Researcher: A lysine stands out on a loop of this target, a positive charge at a site rich in acidic residues. The protein is a translation initiation factor from Bacteroidota, and the binder is a 75-residue minibinder.

Target: MSQQKKTGLSSLGGLVFSTNPDAMKEEPEEEISTPEPREQKLRVILDRKQRAGKIVTLVEGFVGQEEDFQALGKKIKTKCGTGGSAKDAVILIQGDYKQKIAAWLIEWGYSKTKAV

Starting binder: SLEELIKRYNEDLRRSVRDFLKYLRVAAREIREAGGGLSKSKLRQIVRKIGNYKYNIIESAKDFKEELRKEIENQ

Predicted starting complex, target first:
């Protein structure tokens, strides 16, 4: 493997590949890409068991930047006007908003969203 | 056309696999640099994210199969 630290994947194009374990360690800090909404396959799920019988709506399946995940969670929380959180790759909203959230996600471009 | 559907899926699949592999590299680096110091909660988060990438790829393949079927029926 060359010392040029494009090593692996840098300025020489996308086909340079290294199987050296240290080269994996030396990969540039890469920013995780957030797919376009139409490429996300979100699931909206009603969950009754974890809150002493209280109902929550979960949004699962998001991939991408943490900042974009947090922004989506905030948007949903604001639209619902209720308590919720966005952490651990799951958005949680208090109450039964399954159908409403699925519809909003589709309206916002997450066209492959499923209410489960 | 069937050819157009296959070409588009090929491109989409390549992009999805590239994104997943990039995430795996990032996750592996994070685990290595922590030297066993990641909480169980953080490790479970990593597994869940891997699951999301897997789910995306699997569901896209199912959608592709259905699109092909519909295209054949509409010939």
């Amino acid at each position: 493997m060359s010392q040029q630290k494009k090593t692996g994947l840098s300025s020489l194009g996308g086909l340079v590949f290294s199987t050296n374990p240290d080269a994996m360690k030396e990969e540039p800090e890469e920013e995780i890409s957030t797919p376009e909404p139409r490429e996300q396959k979100l699931r909206v799920i009603l969950d009754r068991k974890q809150r002493a019988g209280k109902i929550v709506t979960l949004v699962e399946g998001f991939v991408g930047q943490e900042e974009d995940f947090q922004a989506l969670g905030k948007k949903i929380k604001t639209k619902c006007g209720t308590g919720g959180s966005a952490k651990d790759a799951v958005i949680l909203i208090q109450g039964d908003y399954k159908q409403k959230i699925a519809a909003w996600l589709i309206e916002w471009g997450y066209s492959k969203t499923k209410a489960v | 056309s069937l050819e157009e559907l296959i070409k588009r899926y090929n491109e989409d699949l390549r992009r999805s696999v590239r994104d997943f592999l990039k995430y795996l590299r990032v996750a592996a680096r994070e685990i290595r640099e922590a030297g066993g110091g990641l909480s169980k909660s953080k490790l479970r988060q990593i597994v869940r994210k891997i699951g999301n990438y897997k789910y995306n790829i699997i569901e896209s393949a199912k959608d592709f199969k259905e699109e092909l079927r519909k295209e054949i029926e509409n010939q």

Modeller: That lysine is the target's K41. Every structure and effect here comes from comparing predicted complexes, and none is measured.

Researcher: The first step is D12L with S16Q, in the binder's first helix. What happens?

Modeller: The pair is expected to help, so it becomes the parent sequence. D12 has no lasting contact, whereas L12 packs against target E39. Removing a negative charge near that glutamate may contribute. Position 16 makes no steady contact either way, though the two mutations can't be separated.

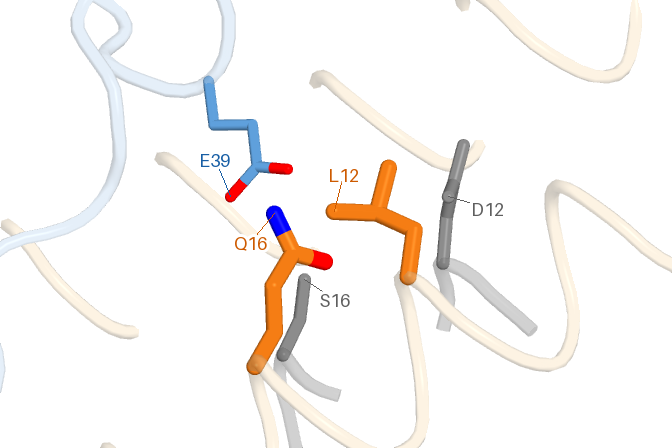
D12L and S16Q near target E39, with old side chains gray, new ones orange and target residues blue. These views use one predicted model apiece and draw its polar contacts as dashes; only those that persist from model to model count as bonds in the text.

Researcher: What about Q45K and E71A, in the second helix?

Modeller: Computed binding holds about level, and the parent sequence stays. K45 keeps the glutamine's packing on target D88 and adds a salt bridge to target E66, with no net gain. Position 71 has no steady contact.

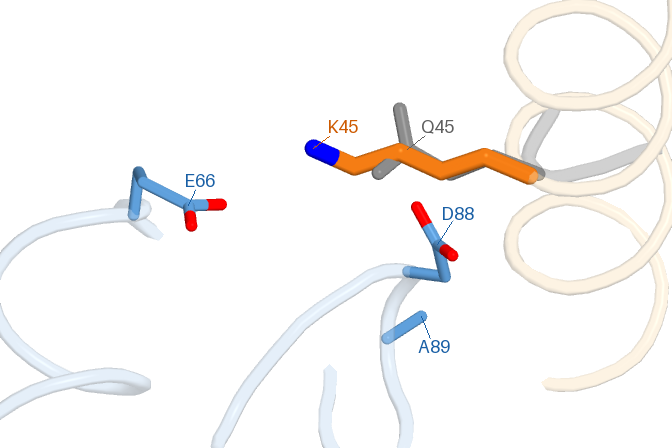
Q45K with target E66, D88 and A89.

Researcher: And Y55Q with N56E, further along that helix?

Modeller: They come out far behind in the prediction. Y55 lies against target K41 and R43, while N56 packs on K41 and hydrogen-bonds to its backbone. Their replacements only graze the target, and the binder shifts.

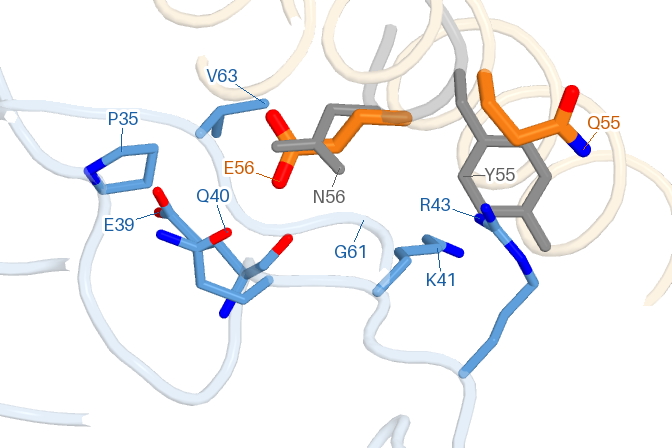
Y55Q and N56E around target E39, K41 and R43.

Researcher: How do Y53H and S60T fare?

Modeller: That variant is less likely to bind, by the model. H53 still meets target V63, and position 60 still just brushes target K41. Binder N56 loses its packing on K41, though other contacts form. Histidine may be a poorer partner for valine than the larger tyrosine ring.

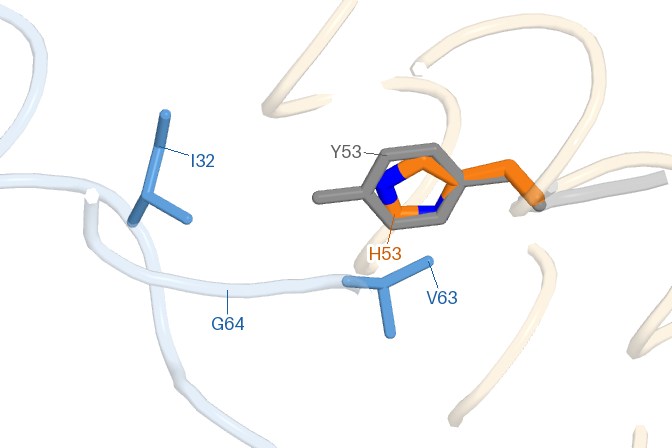
Y53H with target I32, V63 and G64.

Researcher: Suppose we take Q45Y and N52I.

Modeller: Computed binding goes down sharply. Y45 still packs on target D88. I52 touches target G61 and V63, but its side chain cannot make the asparagine's hydrogen bond to the backbone of target F62. The binder moves, losing packing at R48, K49 and Y55.

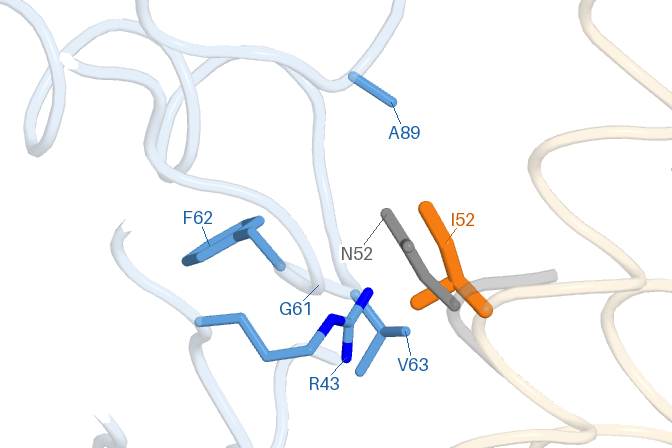
N52I beside target G61, F62 and V63.

Researcher: What do R15E and Y55E do, one in each helix?

Modeller: They are predicted to destabilize the complex greatly. R15's salt bridge to target E39 gives way to two negative charges close together. E55 loses the tyrosine's hold on target K41 and R43. The binder shifts, and its L12 and N56 lose their packing too.

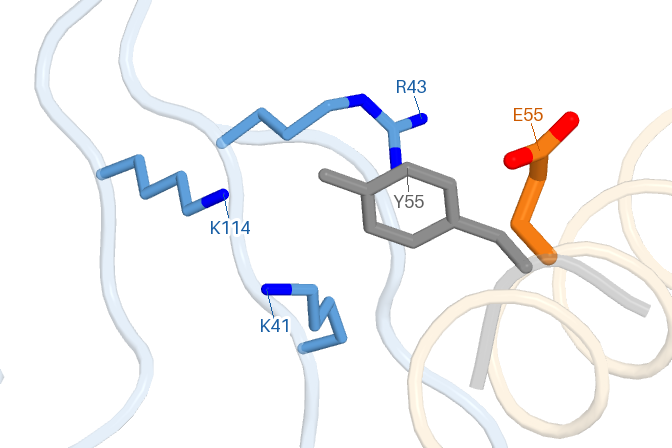
Y55E with target K41, R43 and K114.

Researcher: And K22N with N56E?

Modeller: This step is expected to hurt badly. K22 packs on target E31 and bonds to its backbone, which the shorter asparagine hardly reaches. E56 again gives up the backbone bond to target K41, and its charge may sit poorly near target E39.

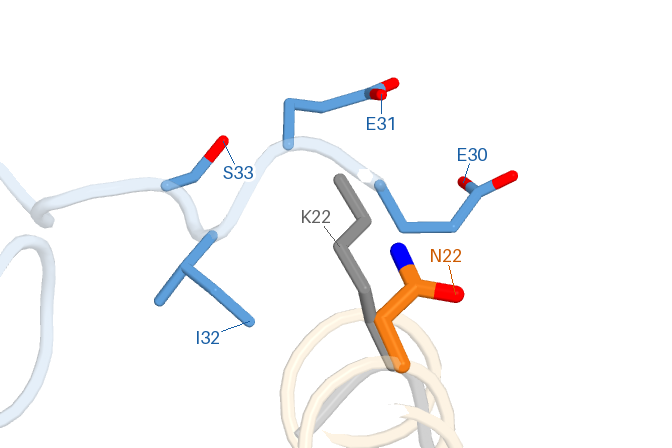
K22N along target E30, E31, I32 and S33.

Researcher: Where do R15M and K49Q land?

Modeller: They come out behind in the prediction. Uncharged M15 loses the salt bridge to target E39, and L12 leaves that residue as the binder shifts. Q49 keeps the lysine's contact with target A89 and adds target V63 and the F62 backbone, apparently too little to compensate.

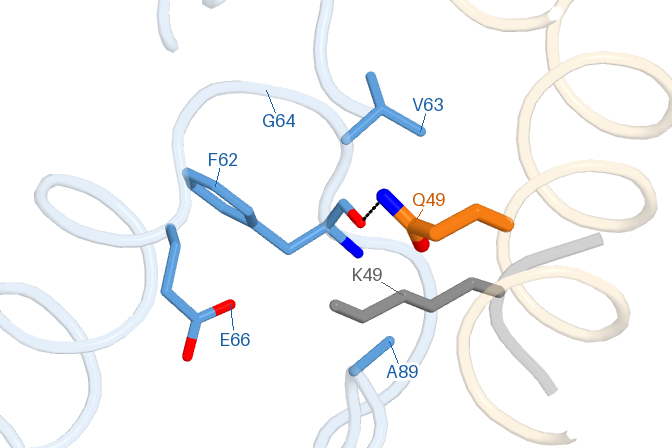
K49Q near target F62, V63 and A89.

Researcher: Take R48G with N52D, a helical turn apart.

Modeller: Computed binding goes down. R48 bonds to the backbone of target D88 and lies on target A89 and V90, nearly all of which glycine forfeits. Glycine also tends to loosen helices. D52 bonds to the backbone of target G61 instead of F62.

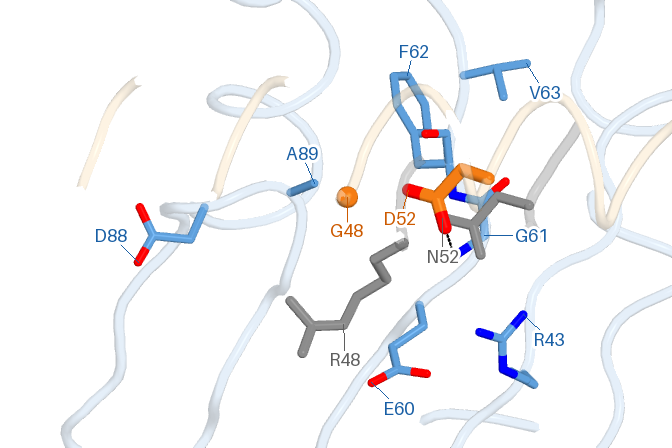
R48G and N52D near target G61, F62, D88 and A89.

Researcher: What about R25Y and Y55E?

Modeller: The pair is expected to hurt, despite new contacts. Y25 packs on target P28, where the parent's arginine has no steady partner, and both E55 and binder E59 form salt bridges to target K41. Charge pairing may not replace a ring lying across target K41 and R43.

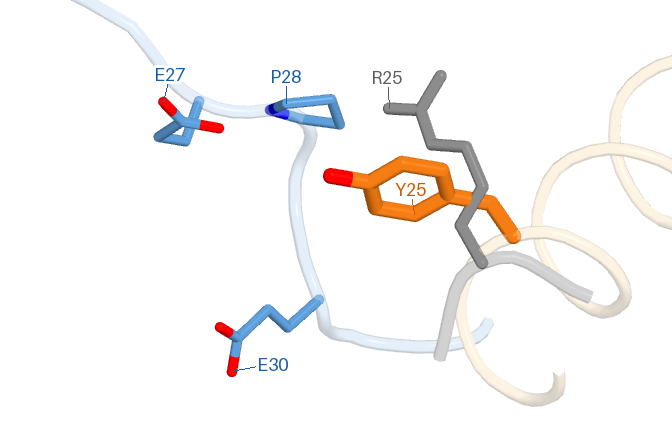
R25Y with target E27, P28 and E30.

Researcher: And R15Y with K49G?

Modeller: By the model, this design is far less likely to bind. Y15 loses the salt bridge to target E39 and finds no substitute, while G49 scarcely reaches target A89. The binder shifts, and L12 comes off E39.

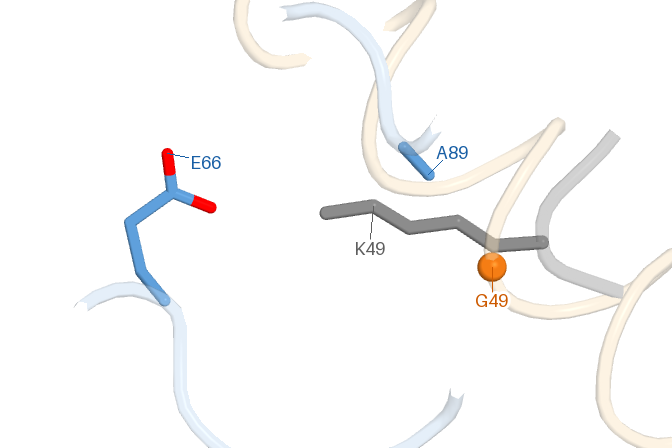
K49G with target E66 and A89.

Researcher: How about Y55W with D63H?

Modeller: They are predicted to destabilize the complex. W55 keeps the packing on target K41 and R43 and adds a bond to the K41 backbone. However, H63 merely rests on target K112, where the aspartate forms salt bridges to both K41 and K112. The lost charge is a plausible cause.

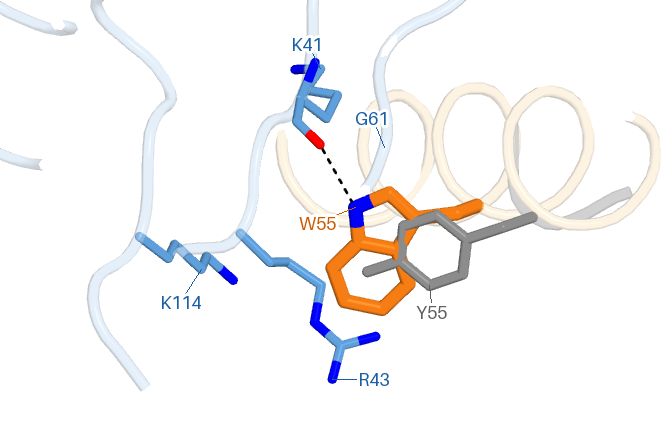
Y55W near target K41, R43 and K114.

Researcher: What comes of D19S and Y55F?

Modeller: Computed binding goes down, and the contacts don't show why. F55 packs on target K41 and R43 as tyrosine does, and position 19 only skims the target near S33 either way. The missing hydroxyl or the missing acid could matter.

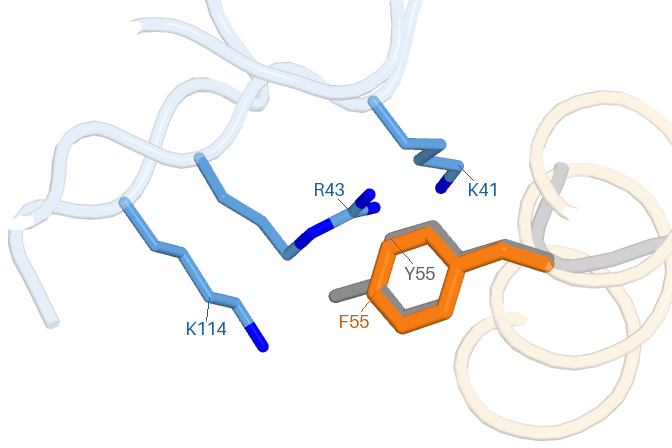
Y55F with target K41, R43 and K114.

Researcher: And R29M with Y55M?

Modeller: That pair comes out behind in the prediction. Position 29 goes from no steady contact to grazing target E27. M55 leaves target K41 and hardly meets R43, and the binder shifts. A flexible chain probably covers those long side chains less well than a flat ring.

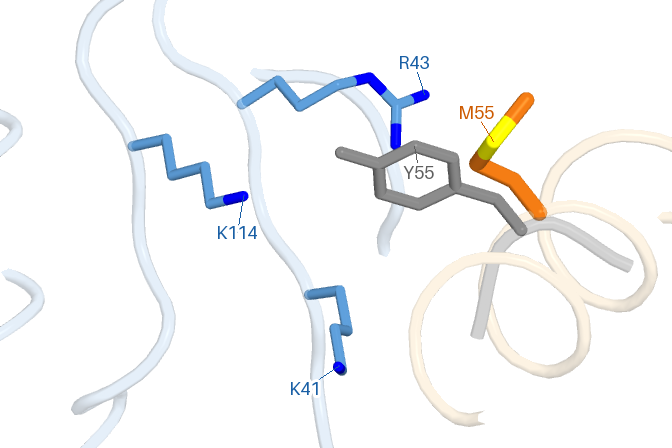
Y55M with target K41, R43 and K114.

Researcher: What about R48Q and Y53F?

Modeller: They are expected to make little difference, so the parent sequence stays. Q48 loses the backbone bond to target D88 but still packs on target A89 and V90. F53 keeps target V63 and picks up target I32, which binder Y23 and V26 release. The gains and losses may cancel.

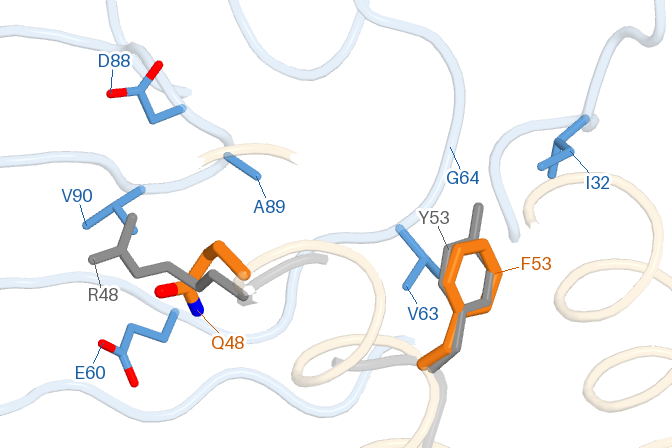
R48Q and Y53F near target I32, V63, D88, A89 and V90.

Researcher: Now Q45K with K49L?

Modeller: They are predicted to stabilize the complex, and both join the parent sequence. K45 again adds a salt bridge to target E66. L49 packs on target A89 as the lysine does, offering a nonpolar partner for its methyl group. Since Q45K brings no gain alongside E71A, the leucine or the combination may be responsible.

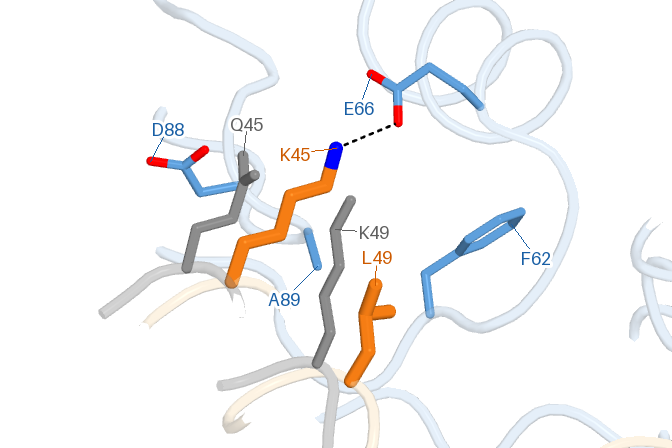
Q45K and K49L near target E66, D88 and A89.

Researcher: On that parent sequence, what do L24M and N52D do?

Modeller: The variant is much less likely to bind, by the model, which cannot place it reliably. In the parent, L24 has no steady target contact, while N52 packs on target G61 and V63 and bonds to the F62 backbone. Aspartate lacks the amide's hydrogen-bond donor, but the methionine could also be at fault.

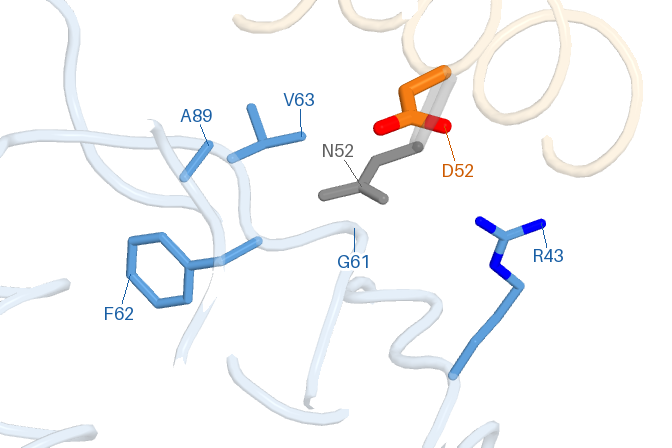
N52D near target G61, F62 and V63.

Researcher: And Y23H with L49F?

Modeller: Computed binding goes down steeply. H23 still touches target I32 and F49 still touches target A89, while binder K22 loses its backbone bond to target E31. The contacts explain little of so large a drop. Histidine may be too polar here, or phenylalanine too bulky.

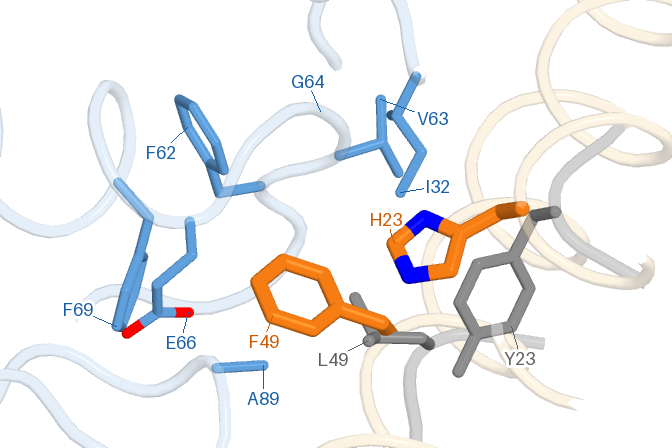
Y23H and L49F near target I32, V63 and A89.

Researcher: How does L24M do with N56D?

Modeller: It falls far behind in the prediction, with no trustworthy placement to read contacts from. The parent's N56 packs on target K41, and an acid there fares poorly again. Yet both variants that defy placement share L24M, so the blame stays uncertain.

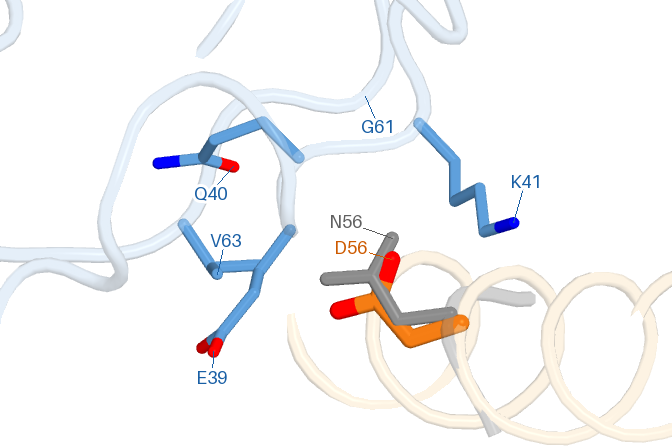
N56D, laid onto the parent's pose, near target E39, Q40 and K41.

Researcher: Which design is best overall?

Modeller: The one carrying D12L, S16Q, Q45K and K49L. It comes out far ahead of the start in the prediction, with a confidently modelled interface.

Final binder: SLEELIKRYNELLRRQVRDFLKYLRVAAREIREAGGGLSKSKLRKIVRLIGNYKYNIIESAKDFKEELRKEIENQ

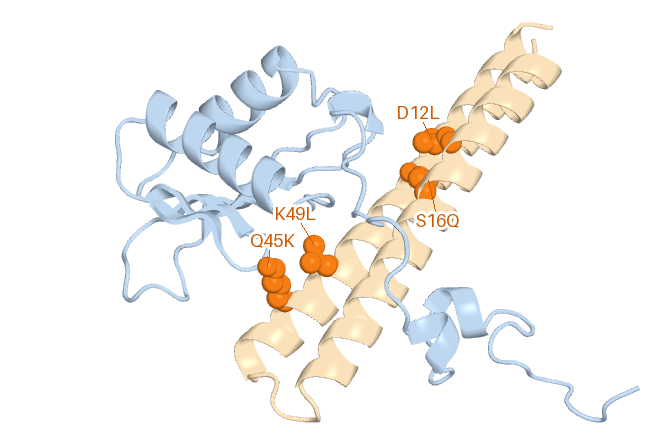
The final complex, with the target pale blue, the binder pale orange and side chains that differ from the start as orange spheres.

Researcher: So what does this target want from a binder?

Modeller: Mutations come in pairs here, so each preference is an inference. On the first helix, the predictions favor leucine at 12 and arginine at 15 against target E39. They also favor a long lysine at 22 reaching the target's E31 backbone, with Y23 and V26 covering target I32.

On the second helix, they favor lysine at 45 toward target E66, together with leucine at 49 on target A89. Position 48 suits arginine or glutamine lying over target V90, and 53 suits tyrosine or phenylalanine on target V63. Asparagines at 52 and 56 fit the target's loops at F62 and K41. Tyrosine at 55 spans target K41 and R43, while acids at 59 and 63 pair with the target's lysines.

The predictions argue against acids at 15, 52, 55 and 56, glycine at 48 or 49, and giving up R15 or Y55. They also suggest caution with methionine at 24, histidine at 23, 53 or 63, and phenylalanine at 49.